# Mutating a minibinder against a Pricia protein

The target is a carboxypeptidase-like regulatory domain-containing protein from Pricia, and the sequence used here may be just one domain of it. The binding site is made largely of loops, with some strand and helix, and mixes acidic side chains with nonpolar ones.

Target sequence: MKTVFLFVSLMLSMAAAAQSYGSVSGTIIDMEMNGEPLLFANIELKGAQKSAQTNLNGNFEIAEVDPGTYILAISFPGYETLEMPVKIEQNKRVSVQRELNAKSIDIGAALQAEGISKRQISGLVSSSSR

Starting binder, an 87-residue helical minibinder: SDDNDDFLKKIKKALKRIIRALKRGADLDEIEQLVERLIRAIKDAEDKNDDDDDEDDEDFILELKQLVKQARRLKRYLKIIKILKSQ

All structures and binding effects here are computed, not measured. Each variant mutates the current lead, initially the starting binder, and is compared with it.

## E63Y

Is the E63Y variant worth pursuing for binding?

Result: No, it is predicted to bind far worse. Binder Glu63, in helix 3, has no stable contact with the target, yet with tyrosine there the model cannot place the binder reliably. The contacts do not explain this loss.

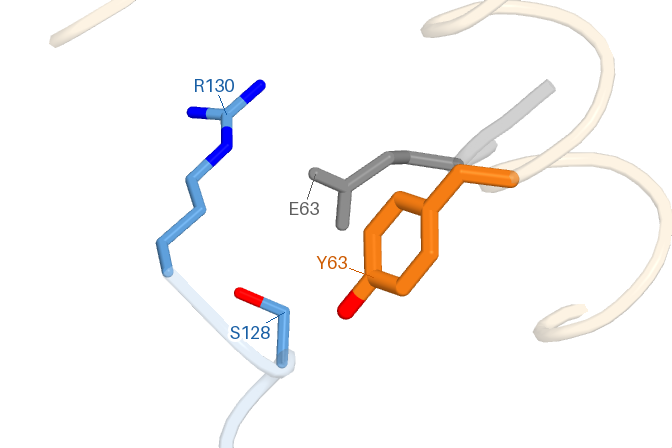
E63Y overlaid on the earlier pose near target Ser128 and Arg130, with the old side chain gray, the new one orange and target residues blue. In every panel, a dashed line is a polar contact in that particular model; the discussion ignores those that don't recur across predictions.

## R17W

Which direction does predicted affinity move with R17W?

Result: Sharply downward. Binder Arg17, in helix 1, forms a salt bridge with target Asp30, hydrogen-bonds to the backbone of target Pro37 and rests against target Met33, Leu38 and Phe76. The tryptophan variant has no dependable pose, probably because a rigid, neutral ring cannot replace arginine's reach and charge.

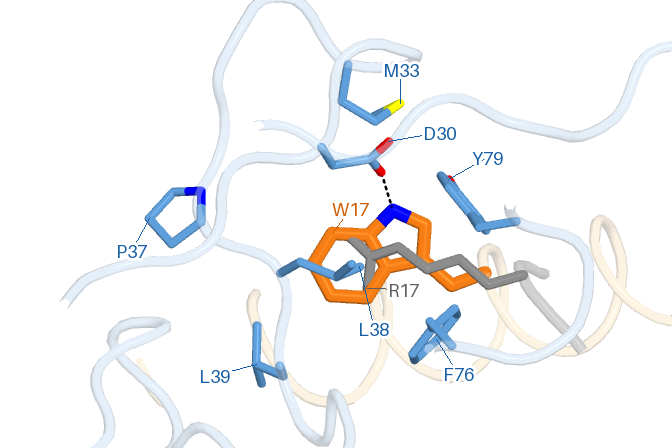
R17W with target Asp30, Met33, Pro37, Leu38 and Phe76.

## L34M

What is the predicted binding consequence of L34M?

Result: Greatly reduced binding. Binder Leu34, in helix 2, sits on a nonpolar patch of target Phe40, Phe76 and Pro77. Methionine is also nonpolar, but leaves the binder's placement uncertain. The patch may prefer leucine's branched shape to a more flexible chain.

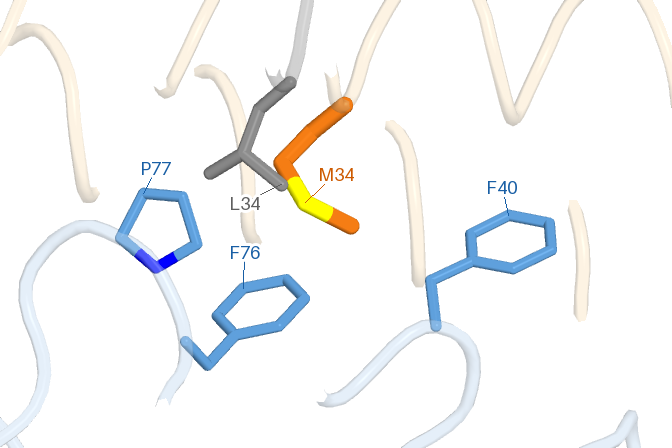
L34M with target Phe40, Phe76 and Pro77.

## K10Q

How does predicted affinity change with K10Q?

Result: It rises substantially. Binder Lys10, in helix 1, leans on target Leu56 and hydrogen-bonds to target Asn57. Glutamine keeps the first contact and bonds to target Glu36 instead, which its shorter, amide-tipped side chain may suit.

Elsewhere, binder Lys9 gains a salt bridge with target Glu36, and binder Gln70 meets target Ser128. This variant becomes the current lead.

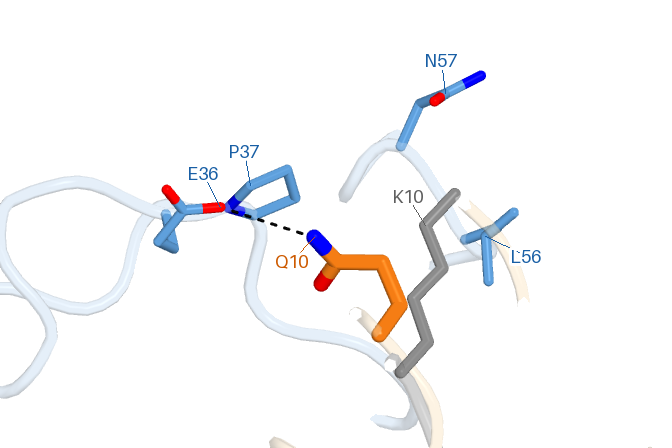
K10Q with target Glu36, Pro37, Leu56 and Asn57.

## A21V

Does A21V merit pursuing for binding?

Result: No, modelled binding is much weaker. Binder Ala21, in helix 1, touches target Pro77, whereas valine meets target Gly78 and Tyr79. Binder Arg17 and Glu30 gain contacts with target Tyr79 and Pro77, respectively.

However, the binder loses its Lys9 salt bridge, its Lys16 contact with target Met33 and the hydrogen bond from its Arg24 to the backbone of target Lys103. Losses spread along the helix suggest that the extra bulk shifts it.

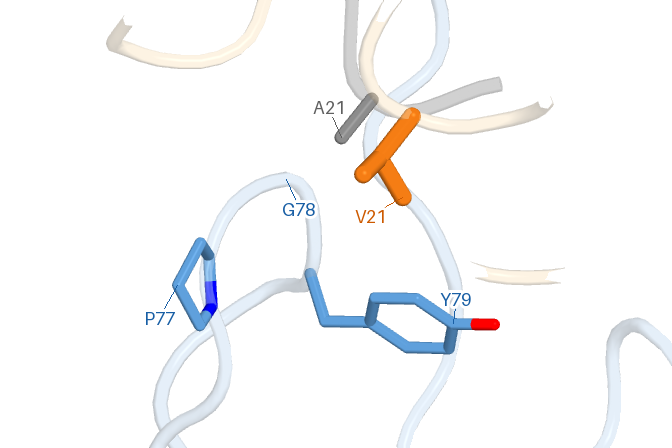
A21V with target Pro77, Gly78 and Tyr79.

## R17Q

Which way does computed affinity go with R17Q?

Result: Steeply downward. Glutamine can donate hydrogen bonds, but it is shorter than binder Arg17 and cannot form a salt bridge with target Asp30. No reliable complex emerges, which suggests that polarity alone is not enough here.

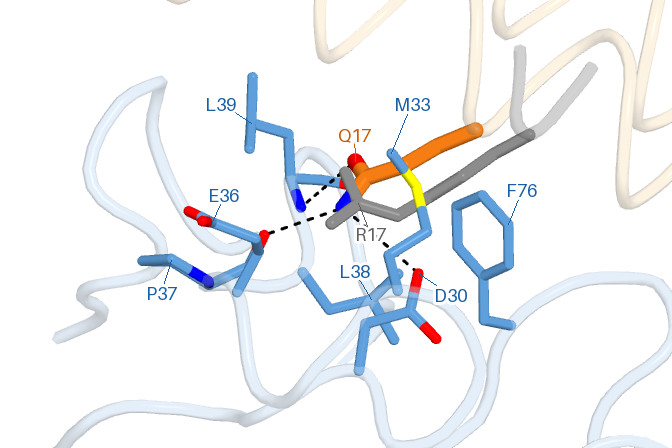
R17Q with target Asp30, Met33, Pro37, Leu38 and Phe76.

## Q10V and Q70M

What do Q10V and Q70M together mean for predicted binding?

Result: Strongly reduced binding. Valine at binder position 10 touches target Leu39 and Leu56 but cannot make glutamine's hydrogen bond to target Glu36. The salt bridge from binder Lys9 also disappears. In helix 3, Met70 loses the contact that Gln70 makes with target Ser128. This variant cannot separate the two mutations' effects.

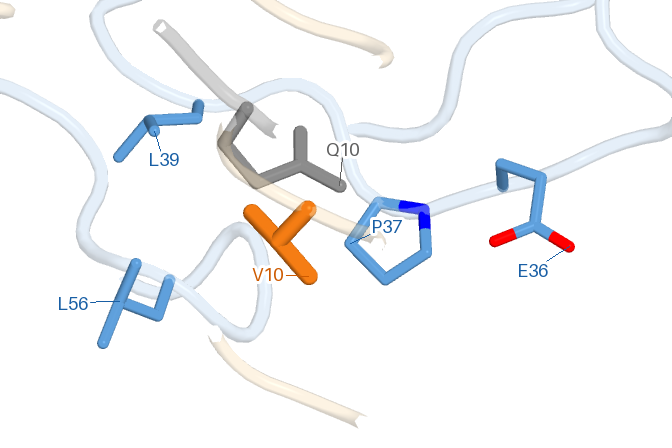
Q10V with target Glu36, Pro37, Leu39 and Leu56.

## A14S

What happens to predicted affinity with A14S?

Result: It falls. Binder Ala14, in helix 1, only grazes target Leu39, and serine brushes both that residue and target Phe40. The contacts say little, though a hydroxyl may be poorly suited to these nonpolar neighbours, and serine favors a helix less than alanine does.

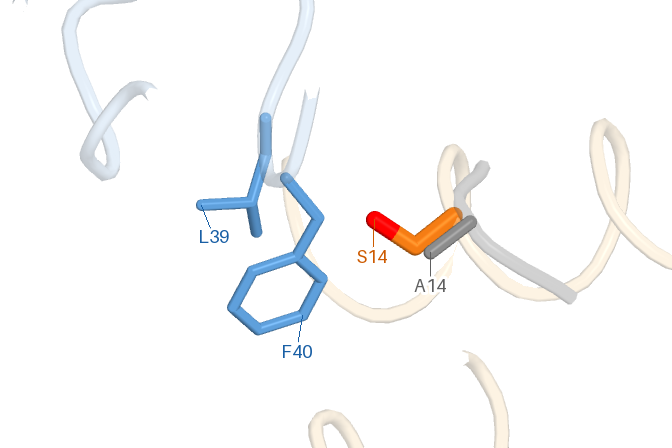
A14S with target Leu39 and Phe40.

## K16T

Is K16T worth pursuing for binding?

Result: Yes, it is predicted to bind better. At binder position 16, in helix 1, both lysine and threonine lie against target Met33, while binder Gln70 loses its contact with target Ser128. No new interaction accounts for the gain, although a compact, uncharged side chain may sit more comfortably beside methionine. The current lead now carries K10Q and K16T.

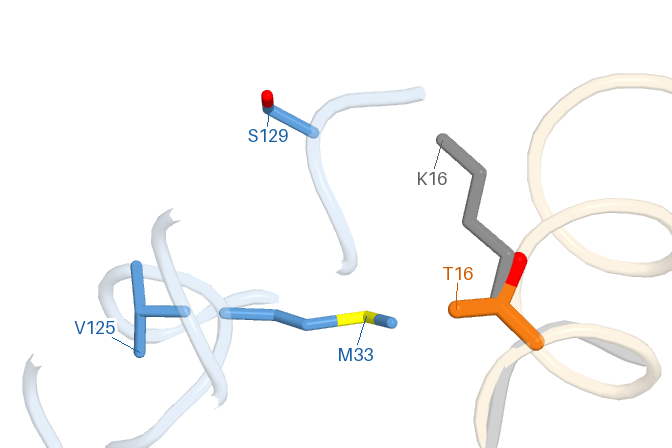
K16T with target Met33, Val125 and Ser129.

## Q10K

In which direction does Q10K move predicted affinity?

Result: Downward. Restoring lysine at binder position 10 preserves the contact with target Leu56 but trades the hydrogen bond to target Glu36 for the original one to target Asn57. Glutamine's advantage therefore persists alongside binder Thr16.

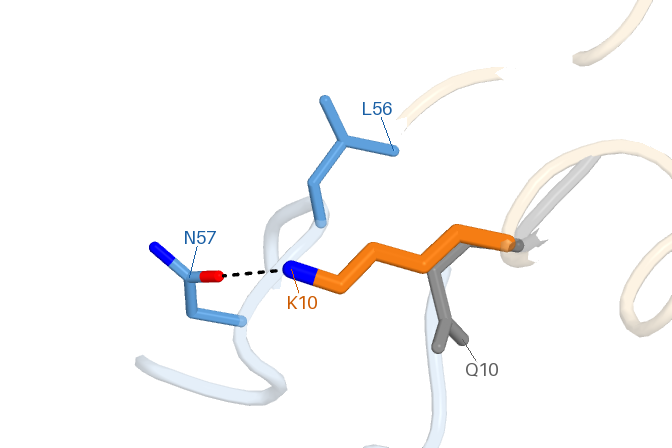
Q10K with target Leu56 and Asn57, the old binder overlaid on the new pose.

## L34M alongside K10Q and K16T

What is the modelled binding consequence of L34M in this setting?

Result: Greatly reduced binding again. This time binder Met34 reaches the same target residues as leucine, Phe40, Phe76 and Pro77, while binder Arg24 loses touch with target Gly78. Having the same neighbours apparently does not guarantee an equally good fit.

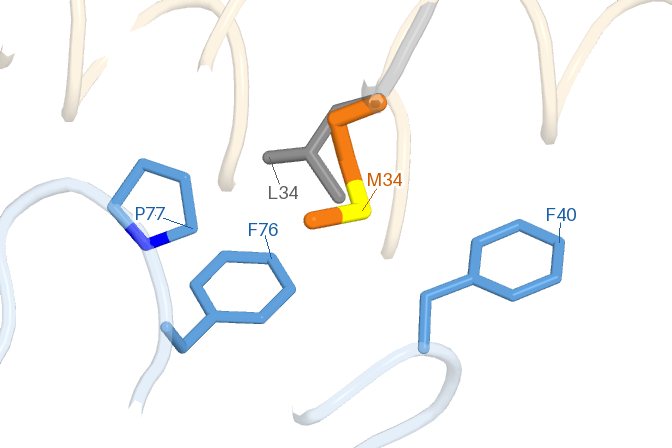
L34M with target Phe40, Phe76 and Pro77, the old binder overlaid on the new pose.

## R20H

What change in predicted affinity follows R20H?

Result: It falls steeply. Binder Arg20, in helix 1, lies along target Glu32 and forms a salt bridge with it. Histidine makes no lasting contact with the target, presumably because it is shorter and mostly uncharged at neutral pH.

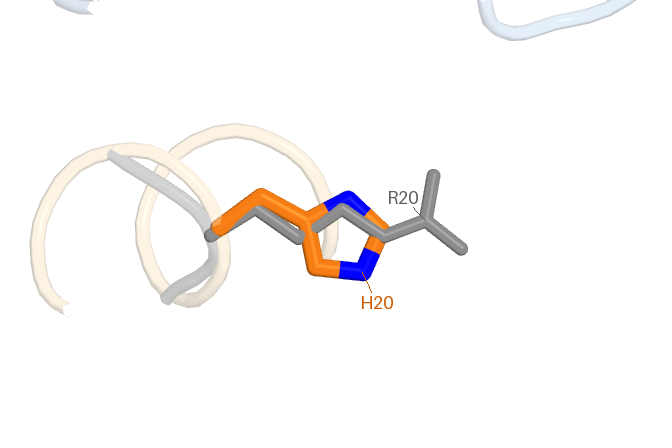
R20H, with the old binder overlaid on the new pose and no target residue close enough to draw.

## F7H and R17Y

Is the variant with F7H and R17Y worth pursuing?

Result: No, it is expected to bind far worse. In helix 1, histidine replaces the more hydrophobic Phe7, which rests on target Leu56, and tyrosine removes the charge that binder Arg17 pairs with target Asp30. The pose becomes unreliable. This agrees with the other mutations at position 17, but the share due to F7H is unknown.

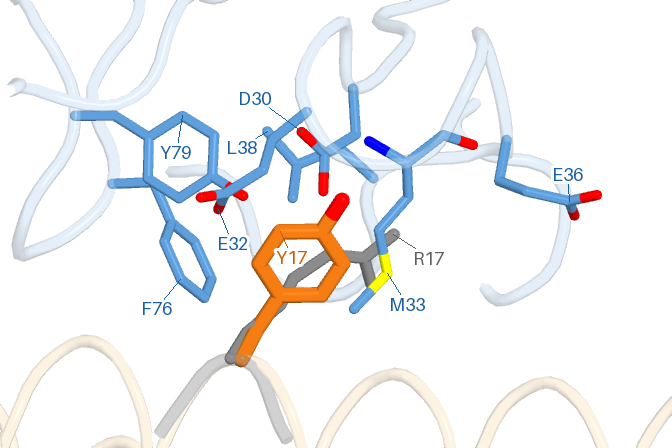
R17Y overlaid on the earlier pose, with target Asp30, Met33, Leu38 and Phe76.

## R20Y and R24Q

Where does predicted affinity go with R20Y and R24Q?

Result: Far downward. Both binder arginines, a turn apart on helix 1, form salt bridges with target Glu32. Binder Arg24 also touches target Gly78 and Lys103, hydrogen-bonding to the latter's backbone. With both replaced, the model finds no convincing pose. Removing both positive partners of that glutamate is a plausible cause, though neither mutation is isolated.

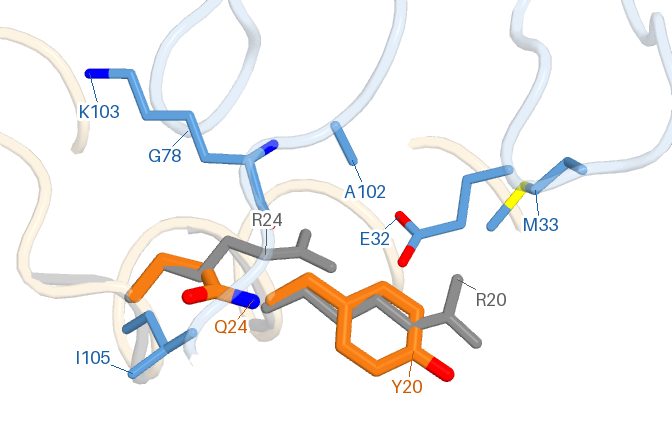
R20Y and R24Q overlaid on the earlier pose, with target Glu32, Gly78 and Lys103.

## Q10Y

How is Q10Y predicted to affect binding?

Result: Binding is greatly reduced. Binder Gln10 links target Glu36 and Leu56, whereas the tyrosine variant cannot be positioned with confidence. Tyrosine can also donate a hydrogen bond, but its large ring may not allow the same geometry.

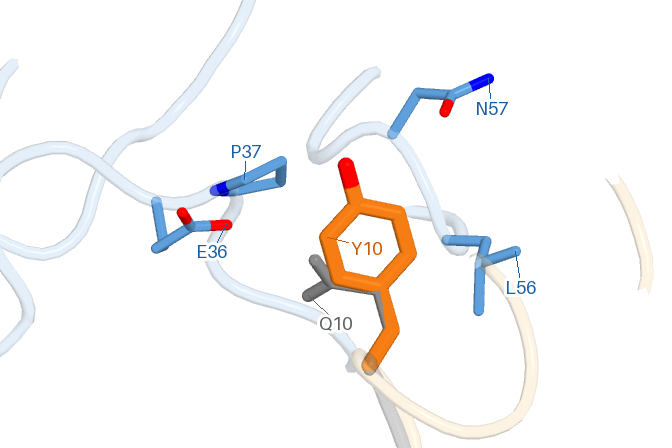
Q10Y overlaid on the earlier pose, with target Glu36, Pro37, Leu56 and Asn57.

## K13L and Q70K

How does predicted affinity respond to K13L and Q70K?

Result: It rises. Leucine at binder position 13, in helix 1, keeps lysine's packing against target Met33 and Glu36 but gives up the salt bridge to the latter. Binder Gln10 gains a contact with target Pro37. Neither glutamine nor lysine at binder position 70 engages the target consistently.

A nonpolar partner may suit target Met33, but neither mutation can be credited alone. Both join the current lead.

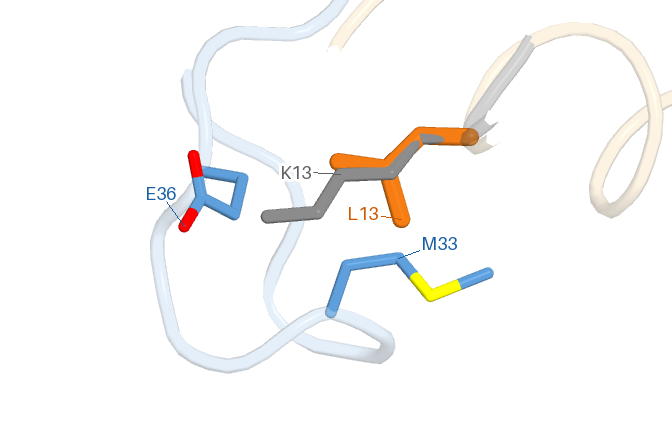
K13L with target Met33 and Glu36, the old binder overlaid on the new pose.

## Q10V

Is Q10V on its own worth pursuing for binding?

Result: No, it is predicted to bind worse. Binder Val10 keeps the contact with target Leu56 and adds target Leu39, but loses glutamine's contact with target Pro37 and hydrogen bond to target Glu36. The added nonpolar contact seems not to repay those losses.

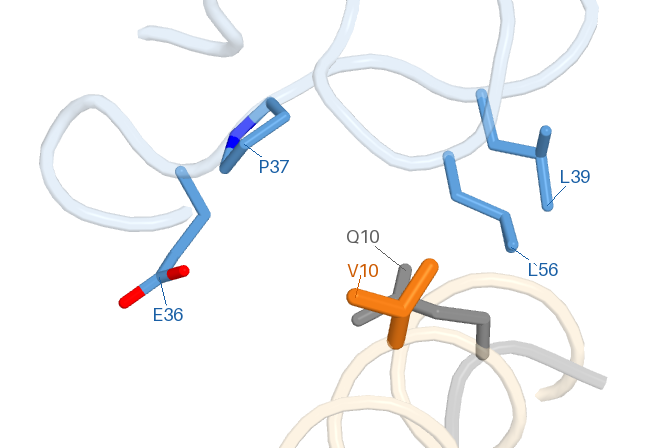
Q10V with target Glu36, Pro37, Leu39 and Leu56.

## I80T

Which direction does predicted affinity move with I80T?

Result: It stays roughly where it is. Neither isoleucine nor threonine at binder position 80, in helix 3, makes sustained contact with the target, which may explain the tolerance. The current lead is retained.

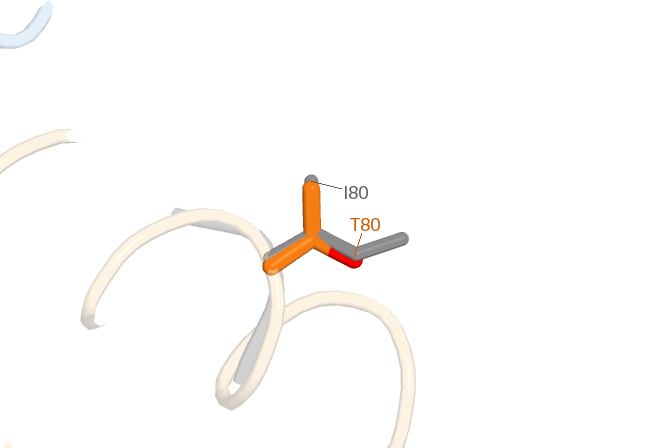
I80T, with the old binder overlaid on the new pose and no target residue close enough to draw.

## The resulting design

The best design carries K10Q, K13L, K16T and Q70K. It is predicted to bind far better than the starting binder, and its interface is modelled with confidence.

Final binder sequence: SDDNDDFLKQIKLALTRIIRALKRGADLDEIEQLVERLIRAIKDAEDKNDDDDDEDDEDFILELKQLVKKARRLKRYLKIIKILKSQ

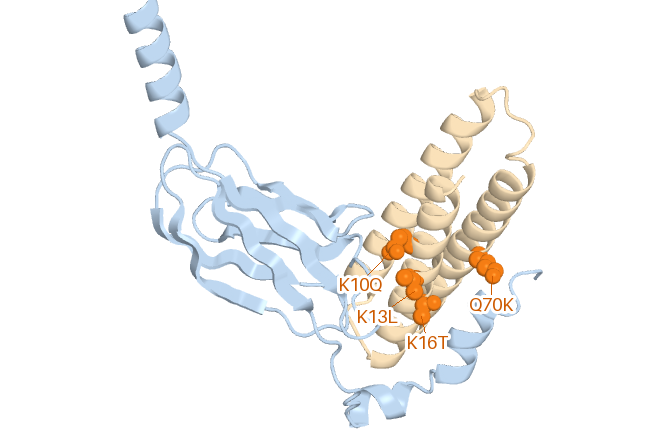
The final complex, with the target pale blue, the binder pale orange and side chains that differ from the start as orange spheres.

## What this target wants from a binder

The predictions favor long, positively charged side chains on helix 1 facing the target's acidic residues. Binder Arg17 pairs with target Asp30, and binder Arg20 and Arg24 with target Glu32, although Arg24 is never mutated alone. At binder position 10, glutamine is preferred over lysine, valine and tyrosine, and it shares target Glu36 with binder Lys9. Beside target Met33, the favored design has uncharged Thr16 and Leu13, the latter tested only together with Q70K.

The target's Phe40, Phe76 and Pro77 patch favors leucine over methionine at binder position 34, and binder positions 14 and 21 fare best as alanine among the residues tried. Binder Arg37 and Leu38 also cover target Phe40, while binder Arg73, Tyr77 and Ile81 meet target Ser128, Leu124 and Ile116, respectively. These supporting contacts remain untested.

The predictions argue against replacing the helix 1 arginines with neutral residues, adding bulk at binder position 21 or adding a hydroxyl at position 14. They also discourage assuming that a position outside the interface is free to change, since I80T is tolerated but E63Y is not.